Side-chain swaps in a nanobody against a Gordonia beta-sandwich protein

The target was the LtfC/p132/Gp6 beta-sandwich domain-containing protein from Gordonia sp.

Target sequence: MAGHRPAHEALILSRGADFVHSWTIADLDPDLDPAVVARIEFARNPATTAAVITTWTASEITARTIAFRQESAVCDALPAGLRYRLMLTVPQTGDDLDICLAVGNVHRIQ

Starting nanobody, numbered sequentially along the chain: QVQLQESGGGLVQAGGSLTLSCAVSGLTSSLSAVGWFRQAPGKEREFVAAINLEVGTKYYTDSVKGRFTISRDNAKNTVFLQMNSLKPEDTAVYYCAAIRKDSTLRPMRPDAYGYWGQGTQVTVSS

Predicted structure:
Amino acid sequence: MAGHRPAHEALILSRGADFVHSWTIADLDPDLDPAVVARIEFARNPATTAAVITTWTASEITARTIAFRQESAVCDALPAGLRYRLMLTVPQTGDDLDICLAVGNVHRIQ
Amino acid sequence: QVQLQESGGGLVQAGGSLTLSCAVSGLTSSLSAVGWFRQAPGKEREFVAAINLEVGTKYYTDSVKGRFTISRDNAKNTVFLQMNSLKPEDTAVYYCAAIRKDSTLRPMRPDAYGYWGQGTQVTVSS
């Protein structure tokens, strides 16, 4: 099997709460440079076939972690029935690499 | 042309705090990122922190995450490095640097940075 396999995990939102979460970057090729952009893309259908409705940009990036902080009002405004993809852009000579690190459903807890 | 001027260095006891400032002047709209590097005696220059000027993403080396905070004052074209819980191993000359928009954005690589300040000494005594 070829290619990086994204993690499958739900993205958890609580009504009225900020979204504050970090992904640990494990098992990426250690020869790759750290990510320069990380984003969460939201769509209704599986990410490979659906238009992106909205995108959140990472608040912090280190060699080992990617962190997001999103305000509760923005989180509460997301429609139901979304899936997400965590996408990284990693620089290299020539074209940058786009890597999908995680995918899953957006799960709202009330 | 872009010029970078660091300030705020000095001597502090372990566990203390310092704020470094980097005043950025000139054609600042041509920059994609501002970062901080440090060089201790006998060691290579190493990445500390950076901020993406367009989207606001902050980058940190692992050893300073949670202790150092990079921030920006857009009105004054100034980038700050708040250094808390300082340790003797943080002792170094700290350099402010900037990446041009027409360069590859590699915030943690010194060779991505086209503009450099003169450096400011930070000394943390035990």

Nothing was measured in a lab, so every structure and outcome here is a computed prediction.

We began with V to D at position 55, in the binder's CDR2. Predicted affinity declined relative to the template, meaning the best design so far, here the starting nanobody. V55 had rested against the target's T57, and the aspartate still did. With the contact preserved, the likely cost was putting a charge where it had no partner. The valine stayed.

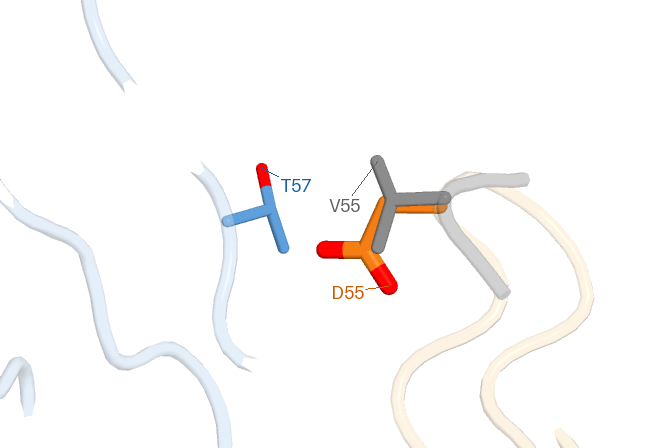
V to D at position 55 beside target T57, with the old side chain gray, the new one orange and target residues blue. Dashes in these pictures mark polar contacts in a single prediction; the text goes by what most predictions agree on, which may be fewer bonds.

Next came R to W at position 106, in CDR3. Here's the deal with this variant: it was predicted to bind about the same. The arginine had formed a salt bridge with target D33 and leaned on P91, whereas the tryptophan lay against P91 and Q92. Elsewhere, binder K65 traded a hydrogen bond to target T65 for a salt bridge with E60, and binder L105 slipped off target V36. Gains and losses may have cancelled, and the template was unchanged.

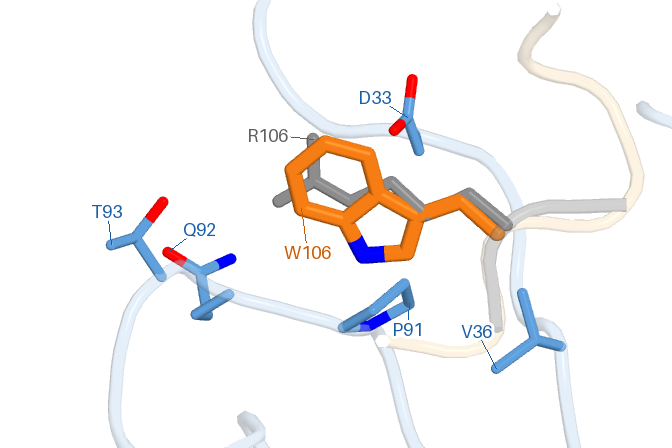
R to W at position 106, with target D33, V36, P91, Q92 and T93.

Following M to F at position 108, also in CDR3, predicted binding was enhanced. Both side chains sat against target P34 and T62, and binder L105 lost its contact with V36, so the gain did not come from new partners. Perhaps a rigid aromatic ring fitted against the proline better than a flexible methionine. This variant became the template.

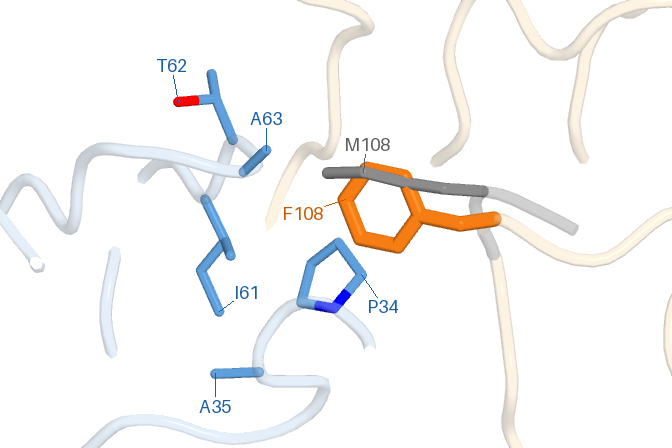
M to F at position 108, with target P34, I61 and T62.

The variant with K to L at position 58 was no different from the template in predicted binding. This CDR2 residue hydrogen-bonded to target S59 and I61 backbone to backbone, the way neighboring beta strands pair. Leucine offered the same backbone and kept those bonds, which suggested that the side chain mattered little. We kept the lysine.

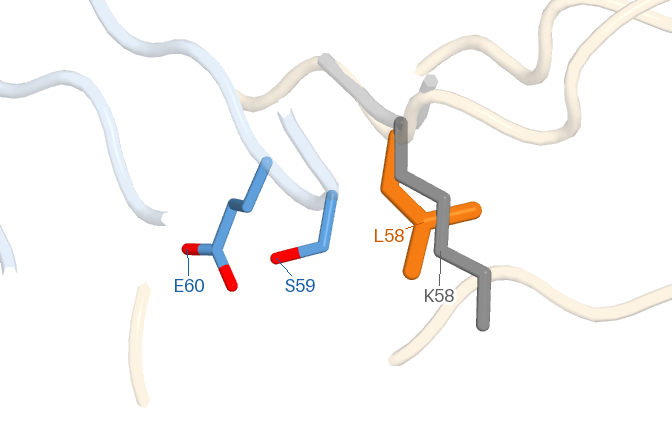
K to L at position 58, with target S59 and E60.

Then two swaps came together, Y to H at position 59 and P to G at position 107. In the model, they left the binder far worse at binding, with no reliable placement on the target. Y59 had nestled against target V36 and I61 and hydrogen-bonded to the V36 backbone, while P107 also touched V36. Histidine is smaller and more polar than tyrosine, and glycine gives up proline's ring and stiffness. Either could have undermined that hydrophobic patch, and neither was kept.

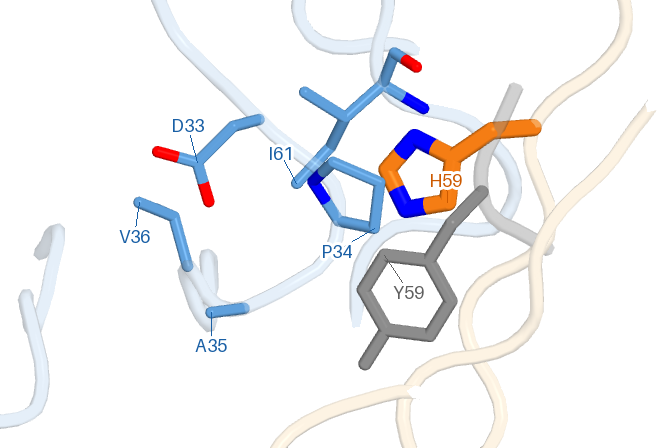
Y to H at position 59, with target P34, V36 and I61.

For T to R at position 57 of the binder, predicted affinity fell far below the template's. The threonine had hydrogen-bonded to the backbone of target A58 and tucked against I61. With arginine, the model could not settle on a bound arrangement. A long, charged side chain probably did not fit so close to the paired backbones, and the swap was dropped.

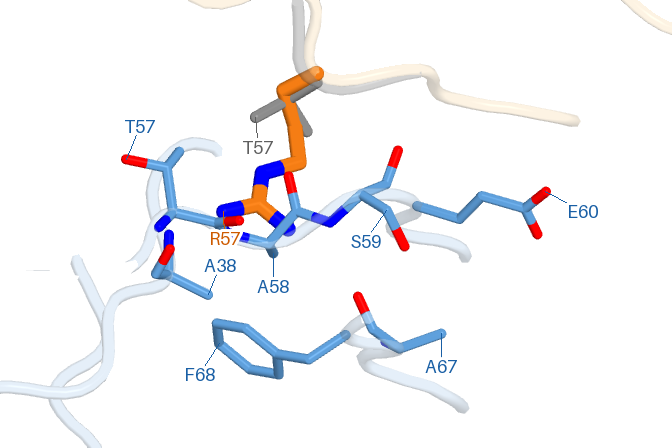
T to R at position 57, laid onto the earlier design's pose, with target A58, S59 and E60.

The next variant combined T to R at position 104 with R to W at position 106, and it was predicted to bind better. T104 had made no lasting contact, but R104 formed a salt bridge with target D96 and a hydrogen bond to the Q92 backbone. In this template R106 had touched P91 and bonded to that same backbone; W106 instead lay against D33, P91 and Q92 and hydrogen-bonded to D33. Since the tryptophan alone had been neutral earlier, R104 was the likelier contributor, though it was not added by itself. Both swaps entered the template.

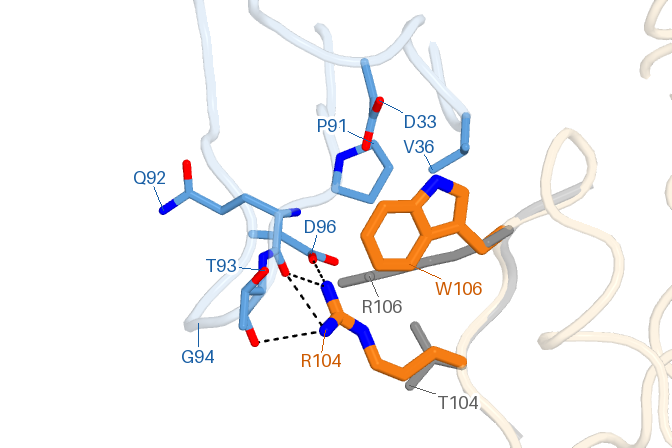
T to R at position 104 and R to W at position 106, with target D33, P91, Q92 and D96.

Following K to R at position 58 together with Y to F at position 59, predicted binding was essentially unaltered. R58 kept the backbone pairing with target S59 and I61. F59, lacking a hydroxyl, lost the hydrogen bond to the V36 backbone but still pressed against V36 and I61. The ring seemed to matter more than the hydroxyl. The template stood.

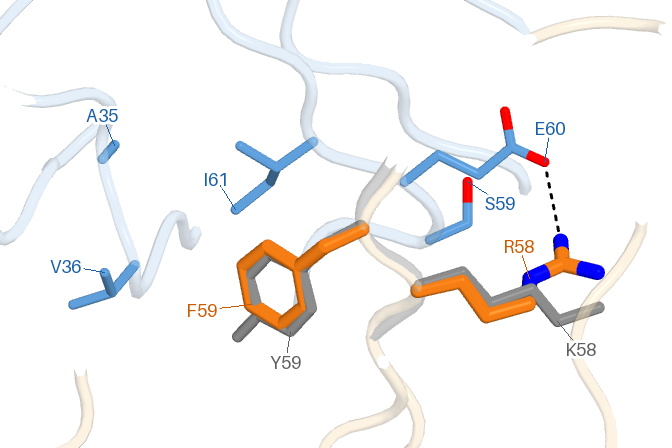
K to R at position 58 and Y to F at position 59, with target V36, S59 and I61.

The variant with R to M at position 109, in CDR3, was a weaker predicted binder than the template. R109 had made a salt bridge with target D33, whereas the uncharged methionine found no steady partner. Binder W106 also lost its hydrogen bond and its packing with D33. The arginine may have helped hold this part of CDR3 against the aspartate, and it was retained.

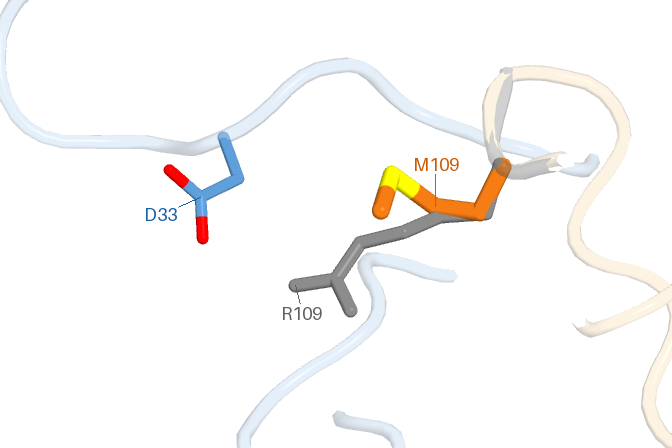
R to M at position 109, with target D33.

In the model, T to H at position 57 left the binder far worse at binding. In place of threonine's contacts with target A58 and I61, there was no trustworthy complex to inspect. Histidine can form hydrogen bonds, but its ring is much bulkier, so crowding was a plausible cause, as with arginine. The threonine stayed.

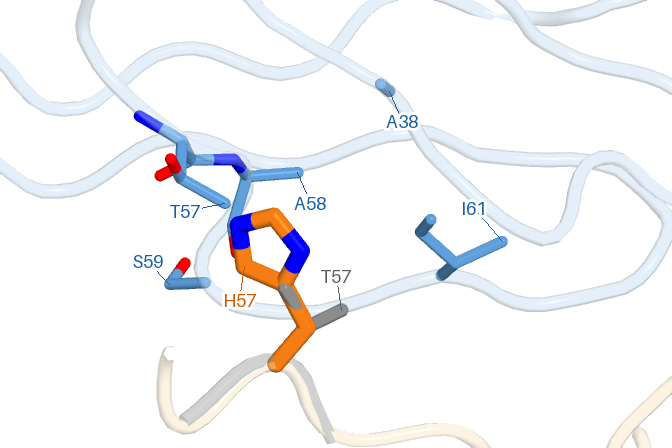
T to H at position 57, laid onto the earlier design's pose, with target A58, S59 and I61.

With T to A at position 57, predicted affinity declined. Alanine only grazed target A58 and S59, losing the hydrogen bond to A58 and the contact with I61. Binder V55 also came away from the target's T57, although binder D62 gained a contact with target R64. A small residue apparently fitted, but could not replace threonine's hydroxyl and methyl groups. This swap was set aside.

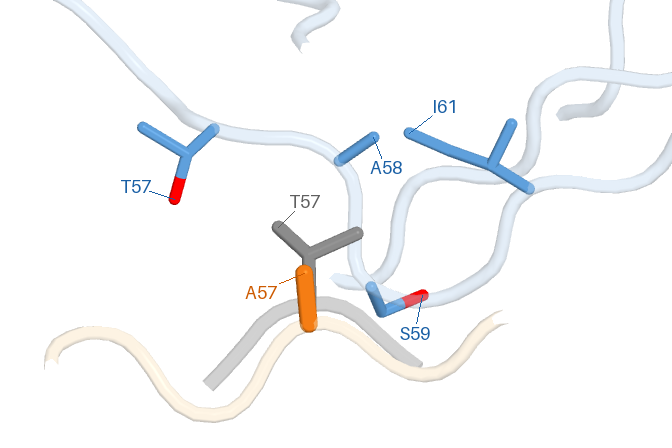
T to A at position 57, with target T57, A58, S59 and I61.

So what about W to E at position 106? That variant was predicted to bind about the same. The glutamate kept the contact with target P91 but gave up tryptophan's contacts with D33 and Q92. Positive, aromatic and negative side chains had now all been tolerated here, suggesting that the position contributed little specificity. The template kept W106.

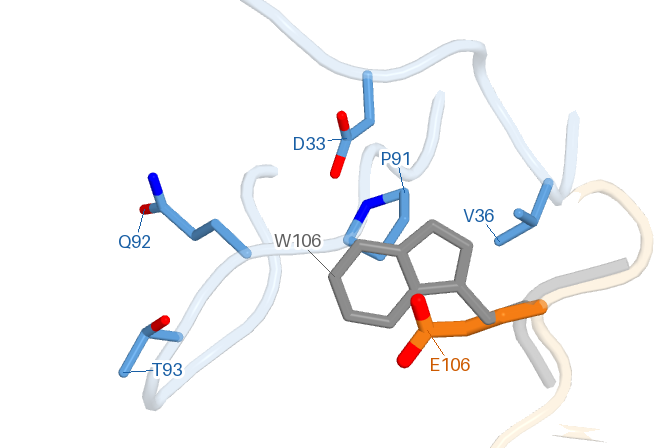
W to E at position 106, with target D33, P91 and Q92.

Following Y to F at position 59 on its own, predicted binding was unaltered. Again the hydrogen bond to the target's V36 backbone disappeared, while the ring stayed against V36 and I61. With no second swap to compensate, this was more direct evidence that the hydroxyl was dispensable. The tyrosine remained.

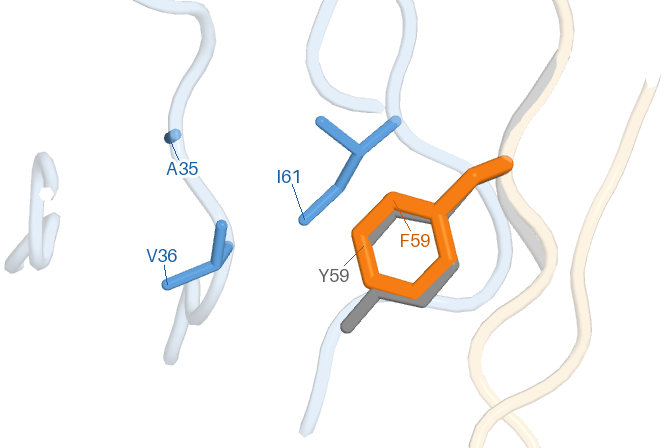
Y to F at position 59, with target A35, V36 and I61.

The variant with L to Y at position 105, in CDR3, was a stronger predicted binder than the template. The leucine had only brushed target V36 and V37, whereas the tyrosine settled against V36. Its larger ring probably covered more of that hydrophobic side chain, enough to outweigh the loss of binder W106's hydrogen bond to target D33. This became the template.

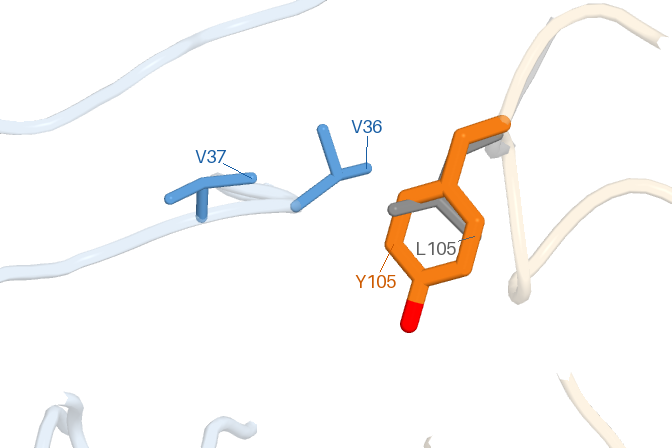
L to Y at position 105, with target V36 and V37.

In the model, T to D at position 57 left the binder far worse at binding, without a credible docked position. Aspartate is close to threonine in size, so bulk alone was an unlikely explanation. Threonine had bonded to the target's A58 backbone and touched I61; a carboxylate is a poor hydrogen bond donor and a poor neighbor for isoleucine. The swap was not kept.

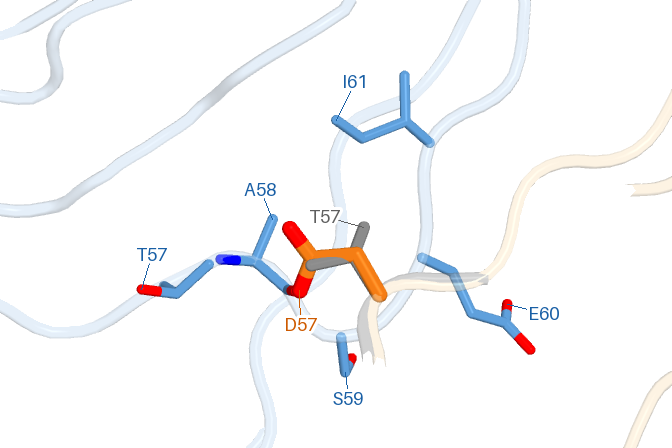
T to D at position 57, laid onto the earlier design's pose, with target A58, S59 and I61.

For K to R at position 58 alone, predicted affinity did not depart from the template's. The backbone hydrogen bonds to target S59 and I61 persisted, just as they had with leucine. That fitted a position working through its main chain, and the lysine stayed.

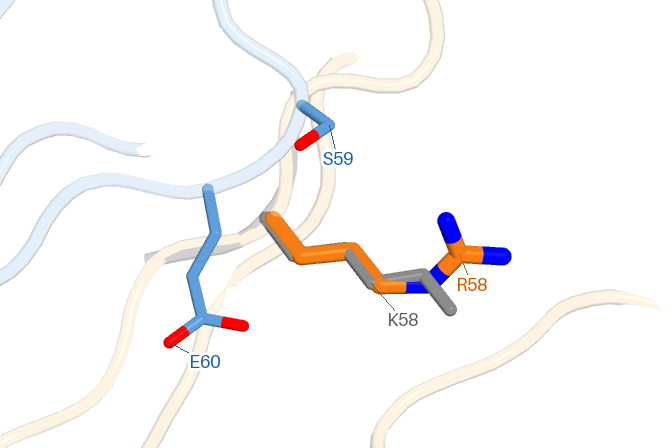
K to R at position 58, with target S59 and E60.

Then came R to N at position 104, and this variant was predicted to bind worse. In this template, R104 had bridged to target D96 and hydrogen-bonded to the backbones of Q92 and G94. The shorter, neutral asparagine held none of these. Binder W106 also lost contact with D33 and Q92, and F108 shifted from V36 toward I61 and T62. Arginine's reach and charge appeared to anchor CDR3, so it was retained.

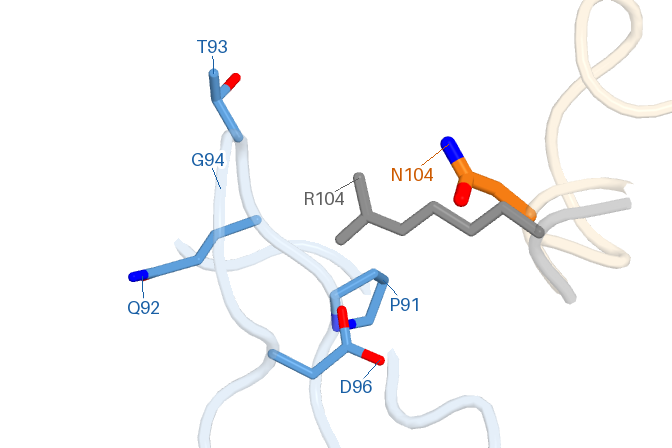
R to N at position 104, with target Q92, G94 and D96.

Following T to E at position 57, predicted binding was greatly reduced. Threonine's hold on target A58 and I61 gave way to a complex the model could not place with confidence. Glutamate combined extra length with charge, both of which seemed unwelcome here, and the template was unchanged.

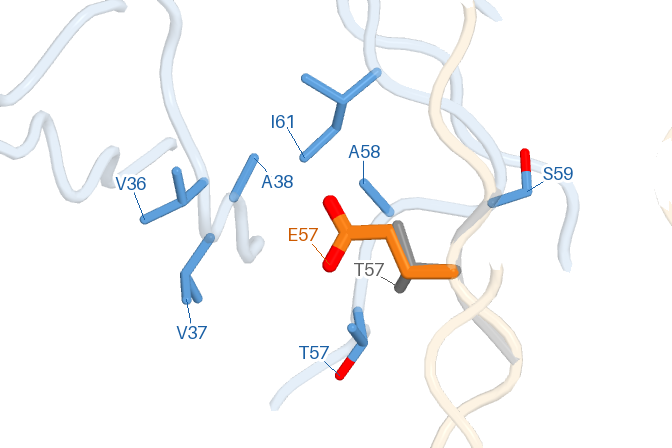
T to E at position 57, laid onto the earlier design's pose, with target A58, S59 and I61.

The best design overall carried T to R at position 104, L to Y at position 105, R to W at position 106 and M to F at position 108. It was predicted to bind far better than the starting nanobody, with a confidently modelled interface.

Final sequence: QVQLQESGGGLVQAGGSLTLSCAVSGLTSSLSAVGWFRQAPGKEREFVAAINLEVGTKYYTDSVKGRFTISRDNAKNTVFLQMNSLKPEDTAVYYCAAIRKDSRYWPFRPDAYGYWGQGTQVTVSS

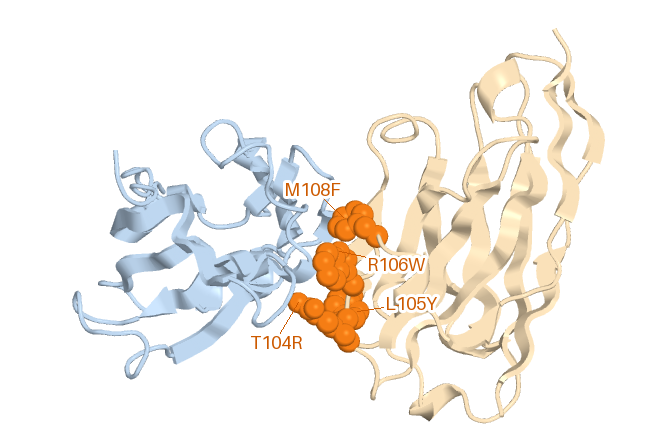
The whole final complex, with the target pale blue, the binder pale orange and the side chains that differ from the start as orange spheres.

So what did this target want? The predictions favored a binder whose residues 58 and 60 paired backbone to backbone with the target strand at S59 to I61. Beside that pairing, binder position 57 needed threonine, small and able both to bond to A58 and to touch I61. Valine was preferred to aspartate at position 55.

Around target V36 and P34, the predictions favored rings: tyrosine or phenylalanine at binder position 59, tyrosine at 105 and phenylalanine at 108, alongside P107. They also favored arginine at 104, reaching target D96 and the nearby loop backbone, and at 109, although its salt bridge to D33 was not a steady feature of the final model. Positions 58 and 106 tolerated varied side chains.

The things to avoid, by these predictions, were bulk or charge at binder position 57 above all, and changing Y59 to histidine together with P107 to glycine. Trimming T57 to alanine, or replacing R104 or R109 with the neutral residues tried, carried a smaller but clear predicted cost.